The target is the recombinase domain-containing protein from Rhodococcus sp. KBW08.

Target sequence: MLCPRPVLCRILVLRNTGRTMQYICDELNDEGIRTPAGKAVWRRNTISRLLKTAAAGEIRKELRMPECISIFGGDVLQEGGERLAA

Starting binder, a 94-residue minibinder: DSKRLRDGRMIVGRRNNFVYVLVRLDGKWFPLVFEIKPDGTVTVTPLFMDYPDDVTIEPIDEPDRVTVRITVGKDKWVEVTVDKNGNVTKRIKN

The two are predicted to dock like this:
Amino acid sequence: MLCPRPVLCRILVLRNTGRTMQYICDELNDEGIRTPAGKAVWRRNTISRLLKTAAAGEIRKELRMPECISIFGGDVLQEGGERLAA
Amino acid sequence: DSKRLRDGRMIVGRRNNFVYVLVRLDGKWFPLVFEIKPDGTVTVTPLFMDYPDDVTIEPIDEPDRVTVRITVGKDKWVEVTVDKNGNVTKRIKN
Repeated sequence: MLCPRPVLCRILVLRNTGRTMQYICDELNDEGIRTPAGKAVWRRNTISRLLKTAAAGEIRKELRMPECISIFGGDVLQEGGERLAA
Repeated sequence: DSKRLRDGRMIVGRRNNFVYVLVRLDGKWFPLVFEIKPDGTVTVTPLFMDYPDDVTIEPIDEPDRVTVRITVGKDKWVEVTVDKNGNVTKRIKN
């Protein structure tokens, strides 16, 4: 599954900062980006599989993300640094 | 265009001492990683991507903040600033 690097990077940033897989799907679907398999709709299992790839591991290193990302480690912020309500 | 796809749309998050920014300009998303060090210095690493030749990304370092200016073409730009307290702001010309 070959995901374009800019798209994979965006998925990782969103996930690392506490966004749900569904939020990520909604963002990509709204933009009209096709999946690596050429499908029109991103689903949560598409995101889950991409997060486990070797390519995702390399981008994690570049982005200074932990090797094992905890669901409690990221904070969603607004412009200006305010936390979004959950 | 929807608000989600407009120039200057900015998605911000934090994990530990790193601030992650995705900012949209000219139909492109630009990922930036800022590190806030214990001594109060802030550094930035723009992620390597194959941007078109008319894209420039220029960090402007100051003692306790970094501003990154992203320019597309001759007249579109966005500046993202992160300070030592984790405050994230932007300025844009579109």

The structures here are computed models, and whether a change raised, lowered or preserved binding was likewise judged by computation, not by experiment.

The first variant carried three substitutions: M to Q at position 10, R to M at position 15 and V to A at position 33. Binding of the target by this binder was predicted to deteriorate sharply, so the starting design remained the best so far. On the first strand, R15 had used its side chain to hydrogen-bond with the target's N16 and with the backbone of N16 and S70. M15 kept some packing, on N16, P66 and C68, but a nonpolar side chain cannot replace those hydrogen bonds, which may explain part of the loss. Q10 no longer packed on the target's E79, and A33 only grazed L63. The pose also shifted, so the three effects cannot be separated.

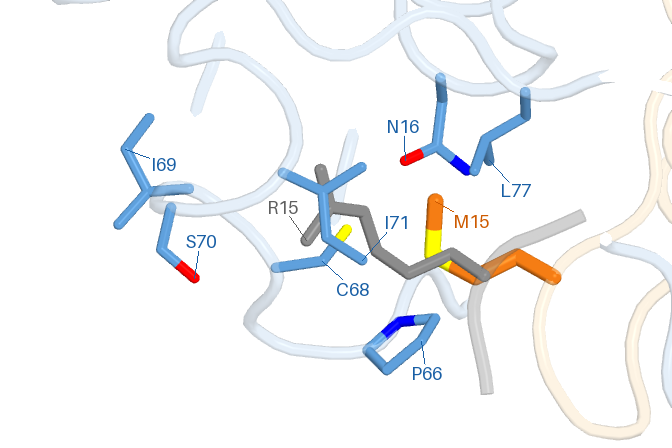
Binder position 15 after R to M, with the old side chain in gray, the new one in orange and target residues including N16, P66 and C68 in blue. In every panel, a dashed line is a polar contact in that particular model; a bond that most other predictions lack is treated as absent in the text.

The next variant changed R to D at position 14, also on the first strand. With this substitution, the binder was expected to rank below the best design so far, which stayed in place. R14 had paired backbone to backbone with the target's D75 and packed on L77. D14 formed a salt bridge with the target's R83 instead, a sensible match of opposite charges. The pose moved, however, and the pairing with D75 disappeared, as did binder V12's contacts with L77. The new salt bridge probably did not make up for these losses.

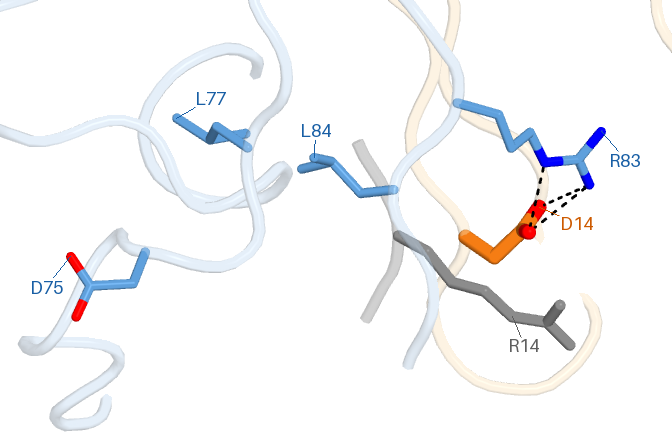
Binder position 14 after R to D, near the target's D75, L77 and R83.

Two substitutions followed together: M to F at position 49, in a loop, and K to Y at position 90, on the last strand. With them, this binder was predicted to grip the target much worse, and the variant was dropped. F49 packed on the target's R5 and C9 where M49 had packed on P6. K90 had formed a salt bridge with E79; Y90 hydrogen-bonded to the backbone of G80 instead. Tyrosine carries no positive charge to offer E79, a likely cost, though the pose shifted and the two changes were not tested apart.

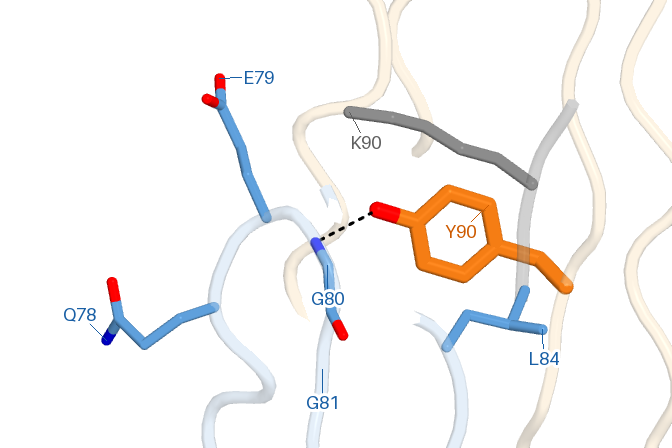
Binder position 90 after K to Y, near the target's E79 and G80.

Another pair sat in the loop after the fourth strand: L to I at position 47 and F to K at position 48. In our computational screen, this pair was predicted to strengthen binding, and the variant became the best design so far. I47 still packed on the target's L63, though no longer on E62. The backbone of residue 48 kept its hydrogen bond to R5 and gained one to E62. A positive lysine near the acidic E62 may also have helped, but the variant does not show which substitution mattered more.

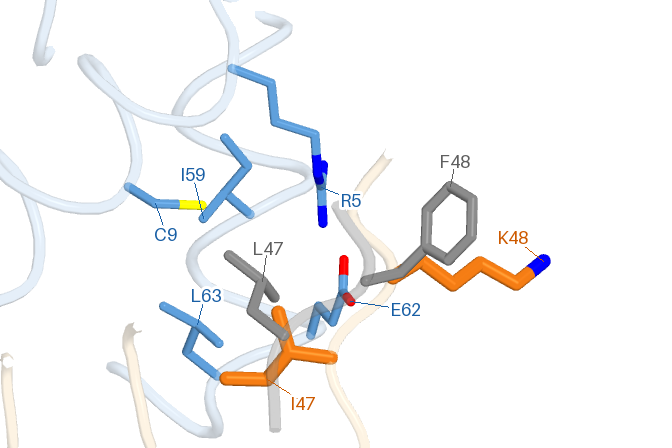
Binder positions 47 and 48 after L to I and F to K, near the target's R5, E62 and L63.

On that new background, R became Q at position 14 and P became V at position 46. Binding of the target by this binder was predicted to deteriorate, and the best design was unchanged. Q14 only brushed the target's T17, and the backbone pairing with D75 was gone. P46 had made only marginal contact with E62, and V46 made none that lasted. The pose shifted as well, and R9 lost its salt bridge with E79. Glutamine is shorter than arginine and uncharged, which may have contributed.

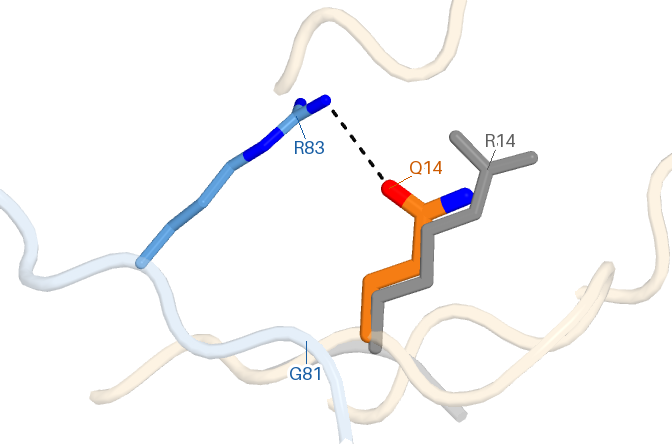
Binder position 14 after R to Q, with the old binder laid onto the new pose near the target's G81 and R83.

The next variant combined L to A at position 5 with R to E at position 9. With both in place, the binder likely ranked below the best design so far, which was kept. L5 had packed on the target's E31, while R9 had formed salt bridges with E27 and E79. Neither replacement held a steady contact. Glutamate at position 9 put a negative charge where the target is itself negative, a probable source of repulsion. Binder R4 also lost its salt bridges with E27 and D30, although R6 gained one with E31.

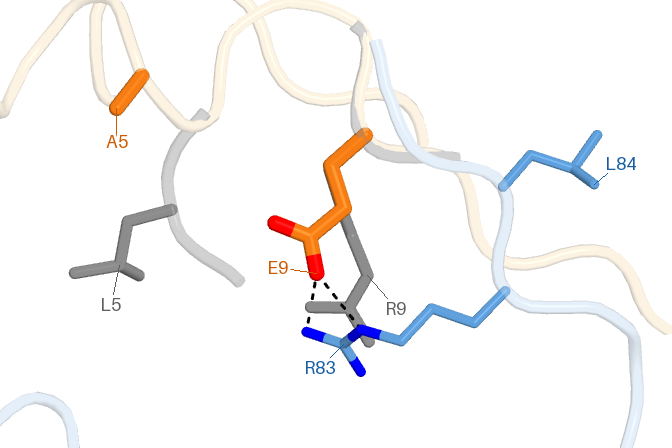
Binder positions 5 and 9 after L to A and R to E, with the old binder laid onto the new pose near the target's R83 and L84.

Two neighbors on the second strand then changed together: Y to F at position 20 and L to R at position 22. With these substitutions, this binder was predicted to grip the target far worse, and it was not carried forward. Y20 had packed on the target's V13, T17 and M65, and its side chain had hydrogen-bonded to the backbone of L63 and R64. L22 had packed on R10, V13 and L14. The variant's pose was too uncertain to read new contacts from. One plausible problem is that R22 would bring a positive charge toward the target's R10.

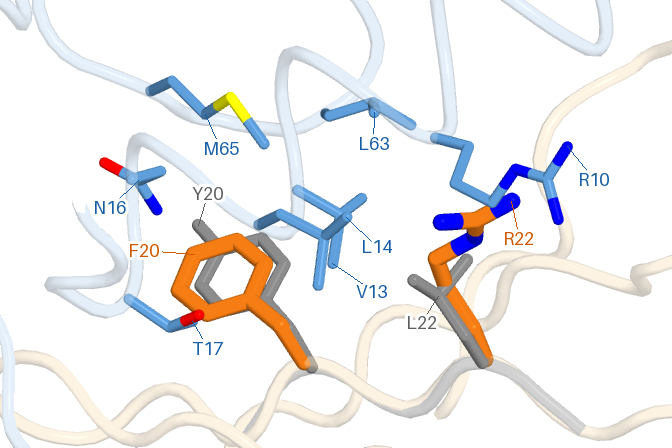
Binder positions 20 and 22 after Y to F and L to R, with the variant laid onto the earlier design's pose near the target's R10, V13 and L63.

A single substitution came next, P to I at position 31 on the third strand. In our computational screen, it was predicted to strengthen binding, and it joined the best design so far. P31 had made only slight contact with the target's C9, whereas I31 packed on C9, R10 and V13. The larger nonpolar side chain probably filled this patch better. The gain was predicted even though the pose shifted and other contacts were lost, including binder V12's backbone pairing with L77.

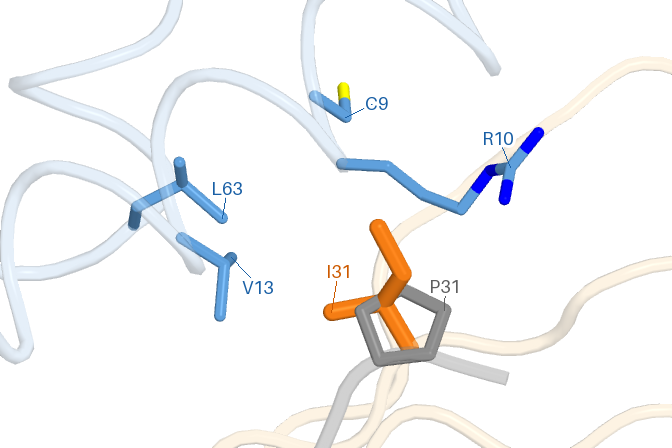
Binder position 31 after P to I, near the target's C9, R10 and V13.

Position 31 changed again, from I to V, alongside Y to S at position 20. Binding of the target by this binder was predicted to deteriorate severely, so I31 and Y20 both stayed. S20 made no lasting contact, losing Y20's packing on the target's V13, T17 and L63 and its hydrogen bond to the backbone of L63. V31 packed only on V13. Both new side chains are smaller, which likely left the surface less well covered, but their shares of the loss are unknown.

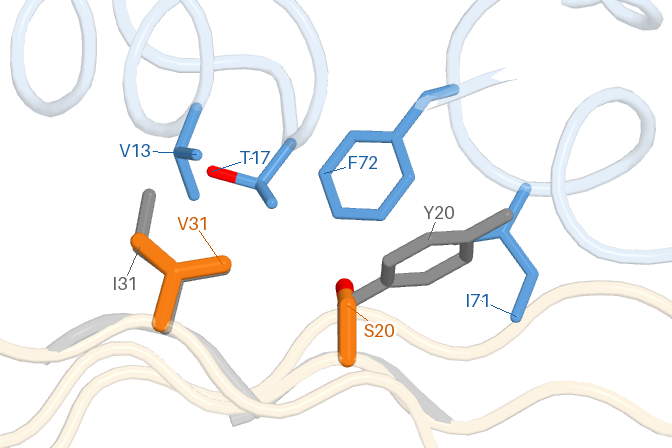
Binder positions 20 and 31 after Y to S and I to V, with the old binder laid onto the new pose near the target's V13 and T17.

Three substitutions then arrived at once: L to E at position 5, R to E at position 15 and L to M at position 22. With them, the binder likely ranked far below the best design so far, which stood. M22 packed on the target's R10, V13 and L14 just as L22 had. E5 lost the packing on E31, and E15 lost R15's hydrogen bonds to N16. Binder R4 also lost its salt bridges with E27 and D30. An added negative charge at position 5, close to these acidic target residues, was probably unwelcome.

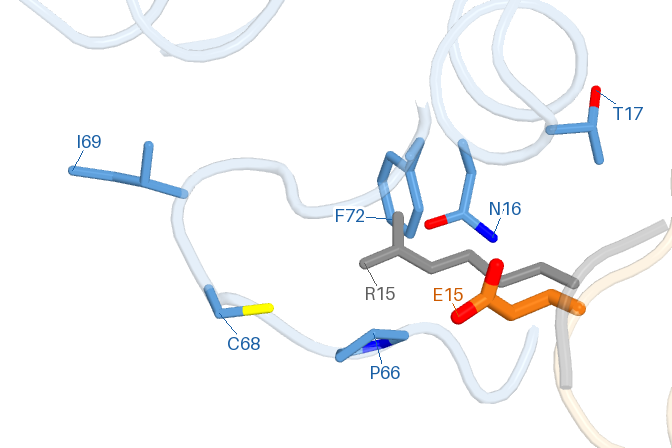
Binder position 15 after R to E, near the target's N16, P66 and C68.

The following variant made a conservative change, K to R at position 48. With it, this binder was predicted to grip the target about the same, and K48 was retained. The backbone hydrogen bond to the target's R5 was present in both. The positive charge was preserved too, which fits the small effect.

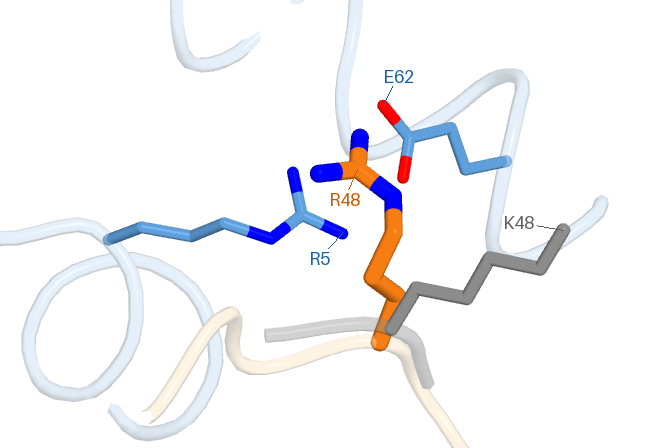
Binder position 48 after K to R, near the target's R5 and E62.

F to K at position 18, on the second strand, was then paired with M to P at position 49. In our computational screen, the pair was predicted to weaken binding, so neither was kept. F18 had packed on the target's R64, which K18 scarcely reached; two positive charges would be expected to repel. P49 packed on R5 and P6, where M49 had packed on P6 and C9, and the nearby backbone hydrogen bond from K48 to R5 was lost. The two effects remain entangled.

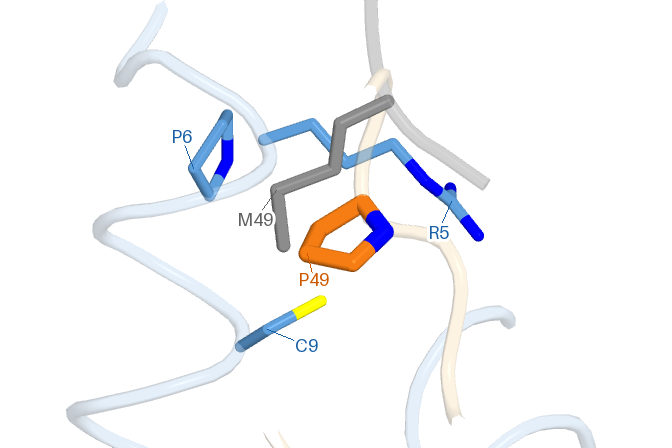
Binder position 49 after M to P, near the target's R5, P6 and C9.

Next came N to G at binder position 16, in the loop after the first strand. Binding of the target by this binder was predicted to remain comparable, and the best design kept N16. Neither residue made steady contact with the target, which is consistent with the result.

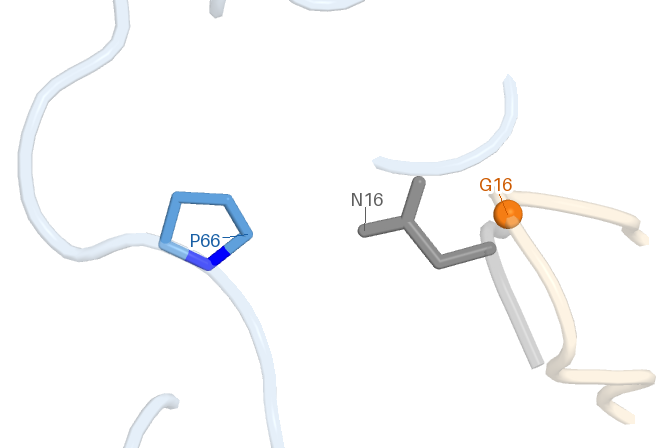
Binder position 16 after N to G, near the target's P66.

Another pair introduced large aromatic side chains: L to F at position 5 and R to W at position 15. With both, the binder likely ranked far below the best design so far, which was unchanged. F5 kept the contact with the target's E31 and added D30. W15 packed on P66 but lost R15's hydrogen bonds to the target's N16 and its backbone. Added bulk apparently did not replace that polar contact, though position 5 may have contributed.

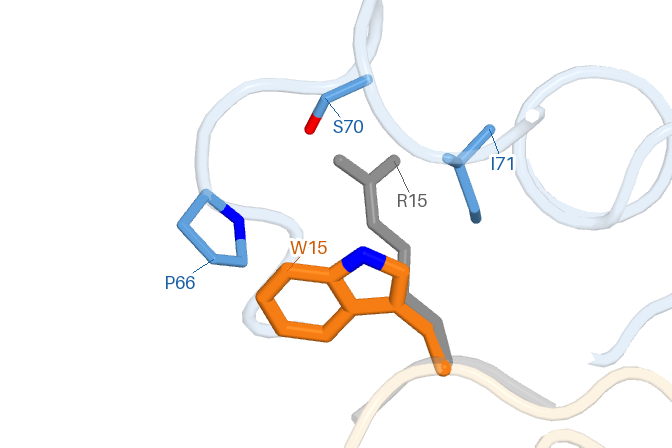
Binder position 15 after R to W, with the old binder laid onto the new pose near the target's P66, S70 and I71.

The next variant joined L to E at position 5 with I to R at position 31. With these substitutions, this binder was predicted to grip the target far worse, and it was set aside. No reliable pose emerged, so the new contacts are unknown. In the best design, L5 had packed on the target's E31, and I31 on C9, R10 and V13. Each replacement would place a charge near a target residue of like charge, E5 by E31 and R31 by R10, a plausible reason for the failure.

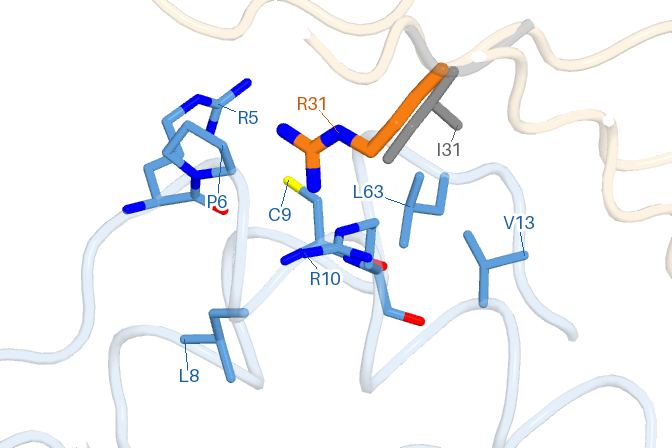
Binder position 31 after I to R, with the variant laid onto the earlier design's pose near the target's C9, R10 and V13.

Three substitutions came together once more: R to K at position 4, K to L at position 28 and V to P at position 33. In our computational screen, the set was predicted to strengthen binding, and all three entered the best design so far. K4 kept the salt bridges with the target's E27 and D30 and packed on both, where R4 had packed only on D30. L28, like K28, made no steady contact, and P33 touched L63 as lightly as V33 had. The contacts changed little, so they do not settle which substitution helped.

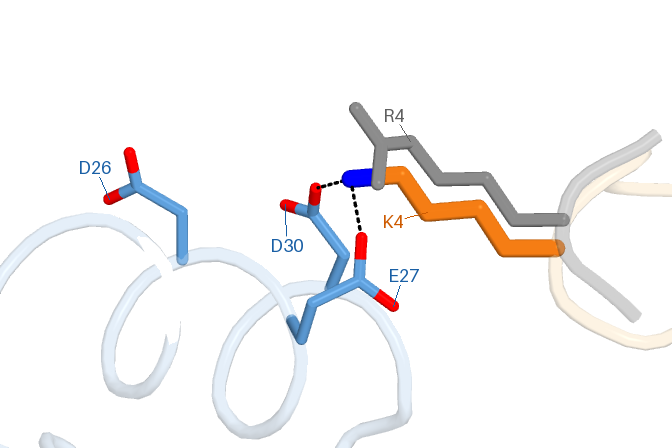
Binder position 4 after R to K, near the target's D26, E27 and D30.

The next variant tested L to G at position 22 alone. Binding of the target by this binder was predicted to deteriorate, and L22 was kept. Glycine has no side chain to pack with, so the contacts with the target's R10, V13 and L14 vanished. Binder R24 also lost its salt bridge with E31. Binder I11 gained packing on R10 and L14, but this evidently did not compensate in the prediction.

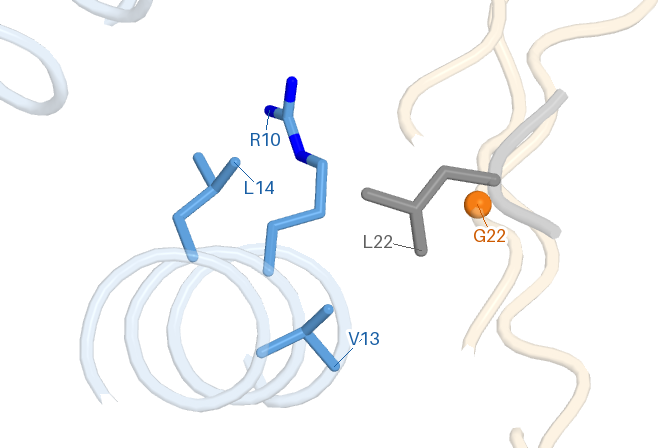
Binder position 22 after L to G, near the target's R10, V13 and L14.

The overall best was therefore the design carrying K4, L28, I31, P33, I47 and K48, predicted to bind far better than the starting binder.

Final binder: DSKKLRDGRMIVGRRNNFVYVLVRLDGLWFILPFEIKPDGTVTVTPIKMDYPDDVTIEPIDEPDRVTVRITVGKDKWVEVTVDKNGNVTKRIKN

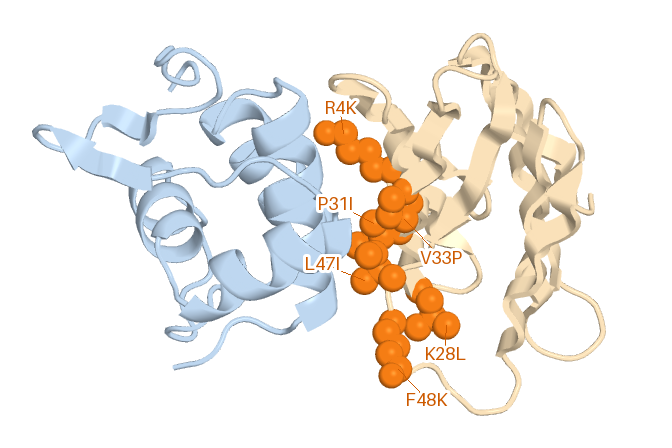
The whole final complex, with the target in pale blue, the binder in pale orange and the side chains that differ from the start as orange spheres.

The predictions favor a binder that covers the target's nonpolar helical patch and answers its charges. Around the target's C9, R10, V13 and L14, they favor nonpolar side chains at positions 22 and 31. Isoleucine at 31 outranked proline, while glycine at 22 was unfavorable on its own; arginine at either position appeared only in failing combinations. Tyrosine at 20 is worth keeping for its packing and its hydrogen bond to the backbone of L63, though its replacements were never tested alone.

Near the acidic residues E27, D30 and E31, positive side chains at 4, 9 and 24 suit the surface, with leucine at 5 beside them. Acidic residues at 5 or 9 are best avoided, though they were tested only in combinations. Arginine at 15 also seems valuable: methionine, glutamate and tryptophan all coincided with large predicted losses, always beside other changes. Arginine at 14 was likewise favored over aspartate, and probably over glutamine, although the final model shows no steady contact there to explain why.

In the loop facing R5 and L63, isoleucine at 47 and lysine at 48 did well as a pair, and arginine served about equally well at 48. Methionine at 49 and phenylalanine at 18 are safer left alone, with their individual roles unresolved. Binder position 16 tolerated glycine, so it offers little leverage.